An aspartate on a helix, with a histidine and a valine beside it and several loops nearby, marked the binding site on the target, a DinB-like domain-containing protein.

Target sequence: MDGRRYSHAVDVDWNAELVDQLESHWHAQLRPRLNGLTDDEYFWQPVPGCWTLSRRGSEEFVLDYAHPLNGPAPVTTIAWRLAHLLDVFGPPATPHFEGSPGGQTAMTYPGTAAAALRQLDGGHDAWVRDLRSLGATGIIRAQGAISPPEYAEAPMAKLILHTHREVIHHGAEICLLRDLYLGKGGLSGL

Starting minibinder, 64 residues: GEKIDEADYKLAKKILESILKEARKGGSERNKKTIRYAEWILKLLLAGNPKAVSAVRFFMIRLY

Modelled complex:
Amino acid sequence: MDGRRYSHAVDVDWNAELVDQLESHWHAQLRPRLNGLTDDEYFWQPVPGCWTLSRRGSEEFVLDYAHPLNGPAPVTTIAWRLAHLLDVFGPPATPHFEGSPGGQTAMTYPGTAAAALRQLDGGHDAWVRDLRSLGATGIIRAQGAISPPEYAEAPMAKLILHTHREVIHHGAEICLLRDLYLGKGGLSGL
Amino acid sequence: GEKIDEADYKLAKKILESILKEARKGGSERNKKTIRYAEWILKLLLAGNPKAVSAVRFFMIRLY
């Protein structure tokens, strides 16, 4: 009839609104900006000492690990921030809202931009699928055992809003880092 | 399988201990919550529970 209307709070499909928040940003702003990301961009260190992925052994990559809680946010490579987003969405095979017996079982991350983007796409797709499956009822239920005790009584929507805030916030950082990489090349006068 | 790889165990433990050391320097409510969460994960890790690895990775999201 009148298309989408927001005049009645009880008429709003908040599950759909949460999905739309993520998908609008993902499809219009974040994911297209990552097309063709190269390993040179992925590992580019904008400043000395920034946080990145480090090789462990021959073929494994791990995050530069925990640092001061009360210090400024670190400058990072795109690799570090993409690894962060992989964790925000979680692995594609893991149910996000019903318990997670398998979860992430390794401390390693992709060592190439292409592998990171494949995992990011898989994680995004699985997150959206699981979010849609919650429906309007699932987003108001308590988080329960999937969350630490401090958040167990909080609604599932709080977790979803946190996840989407992380994607938008750090997705913007990744896009800026890539823009800076392109500007660096121009400034070098090559 | 479900057992934690030794190198991953050592890394997860090092990360948790570093976070605990840093969080214990302050007394804020954020620091107190961080200590409780990190100690909870450390108990999972010491018990060999494979969920400890995913919990460390998820914890890093909340910190940064």

All structures and outcomes described here were predicted by a model, and none was measured.

In the starting design, binder helix 3 lay against that aspartate, Asp87. Helix 1 met target Arg56, Tyr65 and Met107, while helix 2 reached target Pro148 and Glu150. Each candidate added mutations to the working design, the best binder so far, and was compared with it.

K51R/R57E came out far behind in the prediction. In helix 3, Lys51 had only grazed target Ser100, whereas Arg57 had formed a salt bridge with target Asp87 and hydrogen bonds to the nearby loop. The mutant could not be placed reliably. Repulsion between Glu57 and the aspartate was a plausible cause, although the mutations were not tested separately.

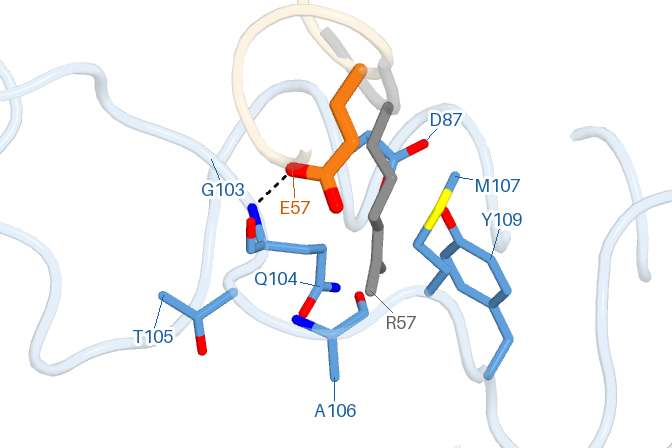
R57E is shown with the old side chain gray, the new one orange, and target residues including Asp87 and Tyr109 blue. Only one of the repeated predictions is pictured each time, with dashes for its possible hydrogen bonds; only those that persist from model to model count as bonds in the text.

A7W/I15M was predicted to destabilize the complex. In helix 1, Trp7 kept target Arg56 and added Val62, while Met15 kept target Tyr65 and added Met107. Binder Val53 and Arg57, however, lost some packing against the loop carrying Met107, so the new side chains may have disturbed the seating of helix 3.

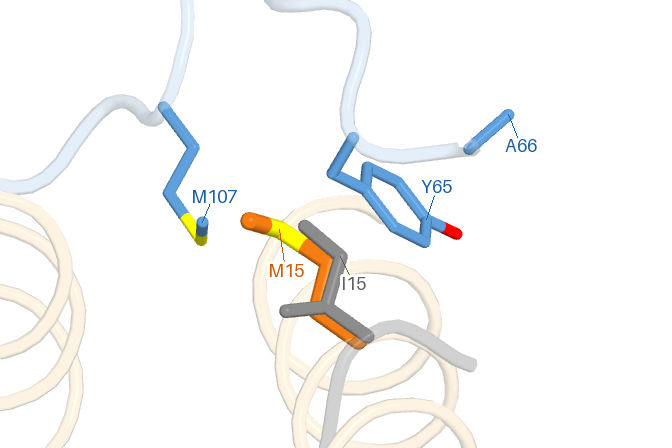
I15M is shown with target Tyr65, Ala66 and Met107.

Y37I/A55F came out ahead in the prediction and became the working design. In helix 2, Tyr37 had rested on target Pro148, and isoleucine also reached Glu150 and Tyr151. In helix 3, Ala55 had made no lasting contact, but phenylalanine lay against target Pro101, Ile146, Ser147 and Pro148. Better coverage of this largely nonpolar patch probably helped, though neither mutation could be credited alone.

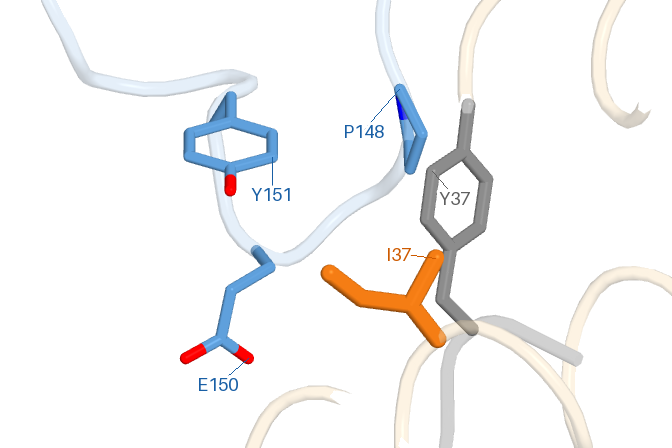
Y37I is shown with target Pro148, Glu150 and Tyr151.

F58L/R62V left the prediction about unchanged and was not kept. In helix 3, Phe58 had packed against target Ser147, Pro148, Tyr151 and Leu159, and Arg62 against target Tyr151 and His162. Both smaller replacements made only glancing contact. Gains elsewhere, including a hydrogen bond from binder Arg57 to the backbone of target Thr108, may have compensated.

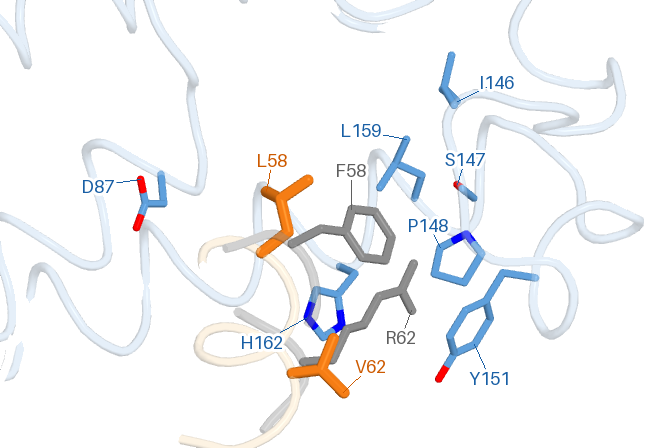
F58L/R62V is shown with target residues including Pro148, Tyr151, Leu159 and His162.

I37T/F58L came out roughly level with the working design, which stayed in place. Binder Thr37 held on to target Pro148 but gave up Glu150 and Tyr151, and binder Leu58 again traded the ring's packing for a brush with target Asp87. The contacts did not explain why these losses were tolerated.

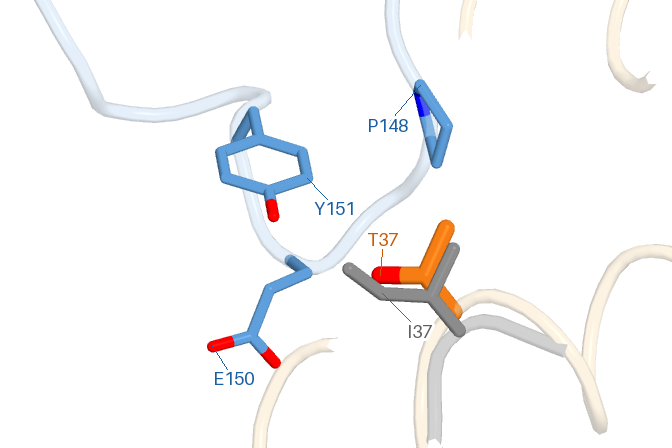
I37T is shown with target Pro148, Glu150 and Tyr151.

R36A/F55N made no clear difference to the prediction and was set aside. In helix 2, Ala36 still touched target Glu150 but lacked arginine's salt bridge, and binder Asn55 lost the phenylalanine's packing. New backbone hydrogen bonds, from binder Glu22 to target Asn70 and binder Ser54 to target Gln104, possibly offset this. Phe55 was therefore dispensable in at least this combination.

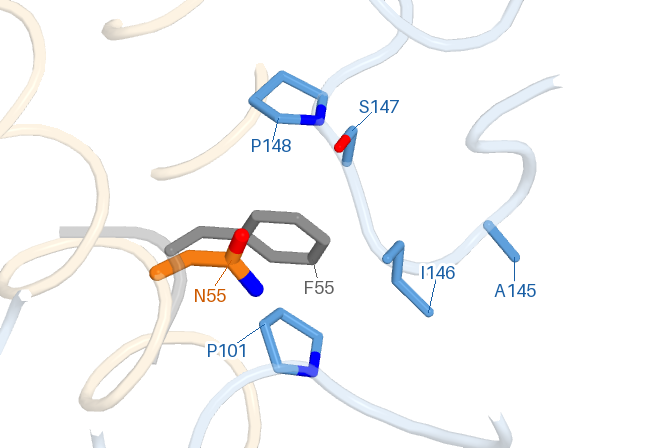
F55N is shown with target residues including Pro101, Ile146 and Pro148.

With T34M/F55I, the design fell behind in the prediction. Met34 in helix 2 packed against target Leu69, which threonine had only skimmed, but binder Ile55 kept none of the phenylalanine's contacts. The backbone of binder Tyr64 also lost its hydrogen bond to target Arg81. Since asparagine had been tolerated at position 55, losing the ring seemed an incomplete explanation.

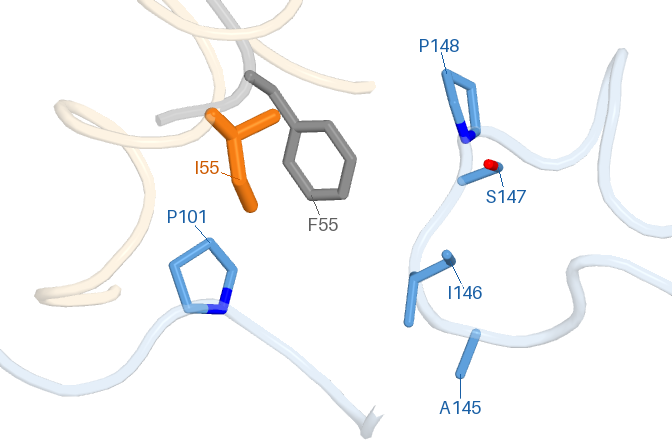
F55I is shown with target residues including Pro101, Ile146 and Pro148.

D8E/N31L was predicted to destabilize the complex severely. Asp8 in helix 1 had paired with target Arg56 and hydrogen-bonded to the backbone of target Met107. Glutamate lost the salt bridge and bonded to the backbone of target Ala106 instead. Position 31 in helix 2 hardly met the target before or after. This suggested that side-chain length at position 8 mattered as well as charge, though a cost from Leu31 remained possible.

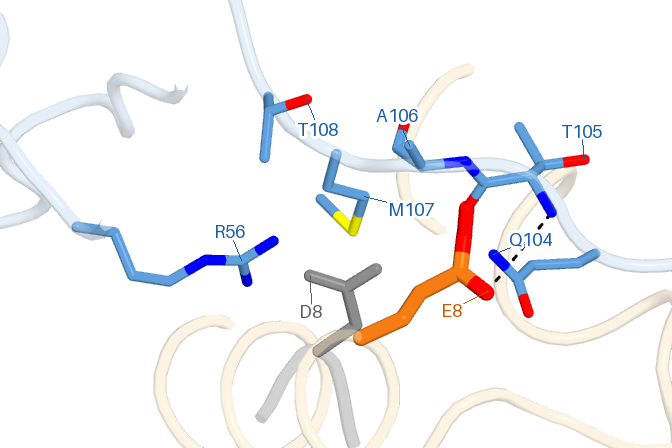
D8E is shown with target residues including Arg56, Ala106 and Met107.

F58M/Y64L had little effect on predicted stability and was not carried forward. The binder's terminal Tyr64 had touched target Trp51, Tyr65, His67 and Trp80, with hydrogen bonds to Tyr65, Arg81 and His170. Leucine simply packed against target Trp80 and His84. Binder Met58 left the phenylalanine's partners for target Pro101. Both positions appeared to accept other hydrophobic arrangements.

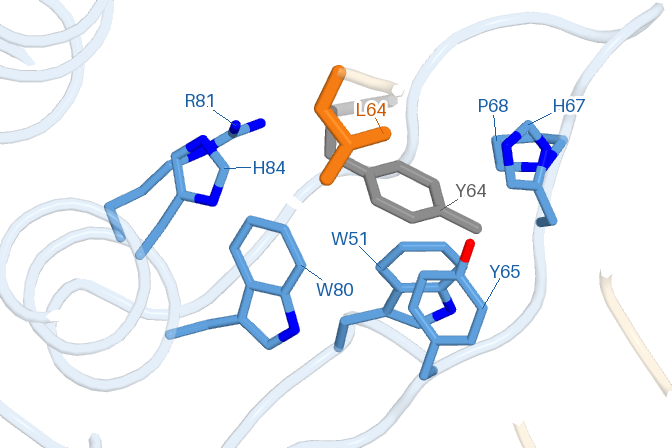
Y64L is shown with target residues including Trp51, Trp80 and His84.

R36Y/R57Y put the design far behind in the prediction. The binder's arginines had formed salt bridges with target Glu150 and Asp87, respectively, which neutral tyrosines could not replace. Binder Tyr57 still leaned on Asp87 but lost target Gln104, Ala106, Met107 and Tyr109. Because an earlier candidate had tolerated losing Arg36, position 57 was the likelier cause.

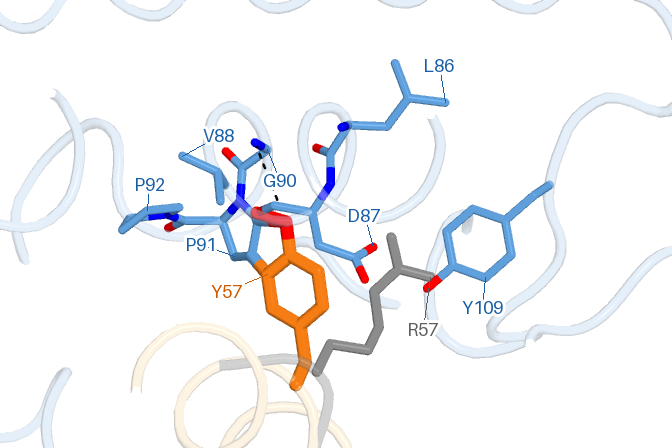
R57Y is shown with target residues including Asp87, Val88 and Tyr109.

R30P/I61V came out neither ahead nor behind, so the working design stood. Arg30 in helix 2 had scarcely reached target Leu69, and proline made no steady contact. In helix 3, Val61 preserved isoleucine's packing against target Asp87 and Val88 and added Glu166. A smaller branched side chain apparently served about as well there.

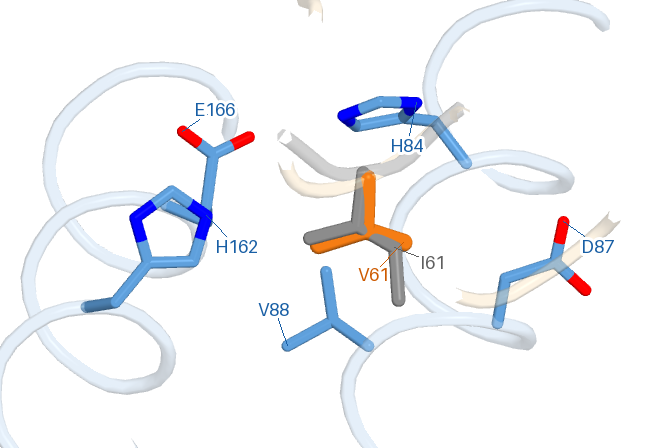
I61V is shown with target residues including Asp87, Val88 and Glu166.

V53L/F55I was predicted to destabilize the complex. Leu53 in helix 3 retained valine's contacts with target Thr105 and Met107 and added Ala106, while binder Ile55 again failed to engage the patch that phenylalanine had covered. Both candidates carrying F55I fell behind and lost the bond from binder Tyr64 to target Arg81, which implicated isoleucine without isolating it.

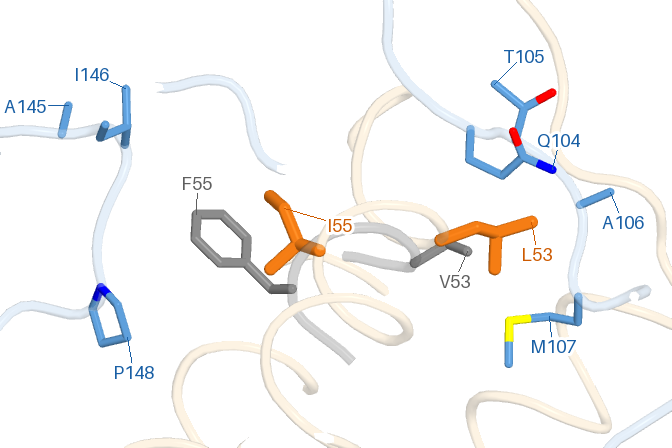
V53L/F55I is shown with target residues including Thr105, Met107, Ile146 and Pro148.

D8W/M60I came out behind in the prediction. Binder Trp8 stayed against target Ala106 and Met107 but lost aspartate's salt bridge to target Arg56 and its hydrogen bond to the Met107 backbone. Position 60 in helix 3 touched target Tyr65 with either side chain, so the missing polar contacts at position 8 were the more probable cause.

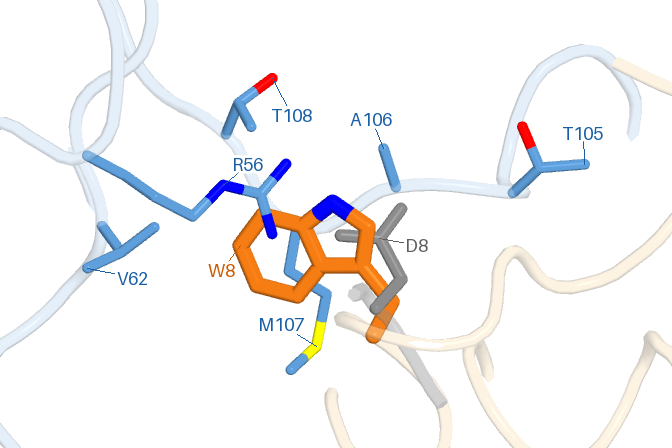
D8W is shown with target residues including Arg56, Ala106 and Met107.

For I37K/F55D, the prediction was a less stable complex. Binder Lys37 only brushed target Pro148 and Glu150, where isoleucine had packed, and binder Asp55 lost the ring's contacts. The salt bridge from binder Arg36 to target Glu150 also disappeared. Charged side chains seemed a poor match for the surface around these target prolines.

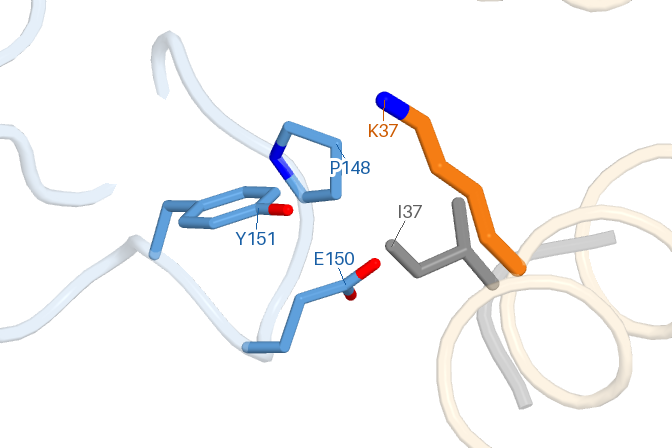
I37K is shown with target Pro148, Glu150 and Tyr151.

S18D/R57K was predicted to stabilize the complex and was kept. In helix 1, Ser18 had lightly touched target Tyr65 and His67, whereas aspartate hydrogen-bonded to Tyr65. Binder Lys57 preserved arginine's salt bridge to target Asp87 and its bond to the Ala106 backbone, lost Tyr109, and gained a hydrogen bond to Gln104. Binder Asp5 also paired with target Arg56, albeit near the like charge of target Glu60. The added polar contacts may have helped, but each mutation's share was unknown.

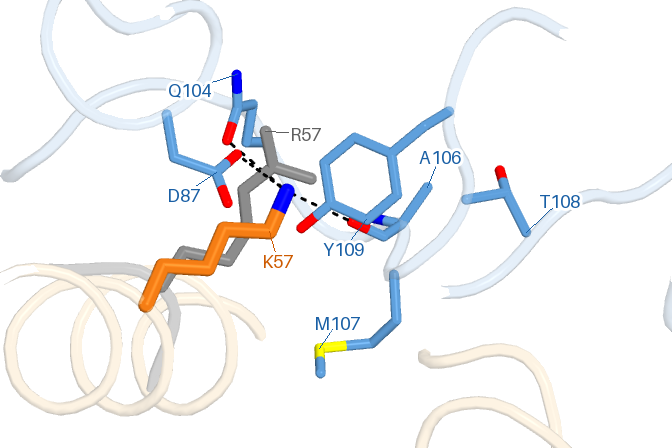
R57K is shown with target residues including Asp87, Gln104 and Ala106.

The best design overall carried S18D/Y37I/A55F/R57K. It came out far ahead of the start in the prediction, with a confidently modelled interface.

Final sequence: GEKIDEADYKLAKKILEDILKEARKGGSERNKKTIRIAEWILKLLLAGNPKAVSFVKFFMIRLY

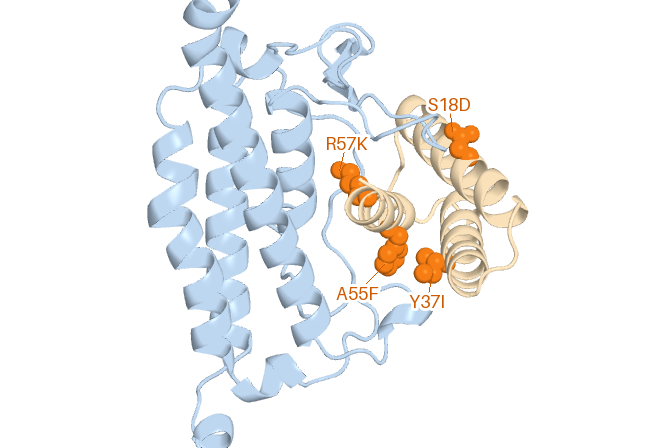
The final complex is shown with the target pale blue, the binder pale orange, and side chains that differ from the start as orange spheres.

Although paired mutations left single-position preferences as inferences, the predictions favored two charged anchors on the binder: aspartate at 8, facing target Arg56 and the Met107 backbone, and lysine or arginine at 57, facing target Asp87. They also favored binder Ile37 with Phe55 around target Pro148, and binder Asp18 beside target Tyr65 when combined with Lys57. Binder positions 30, 36, 58, 61, 62 and 64 accepted some substitutions without a predicted gain, as did 37 with threonine and 55 with asparagine. The choices to avoid, in the combinations modelled, were glutamate or tyrosine at 57, glutamate or tryptophan at 8, isoleucine at 55, lysine at 37 with aspartate at 55, and tryptophan at 7 with methionine at 15.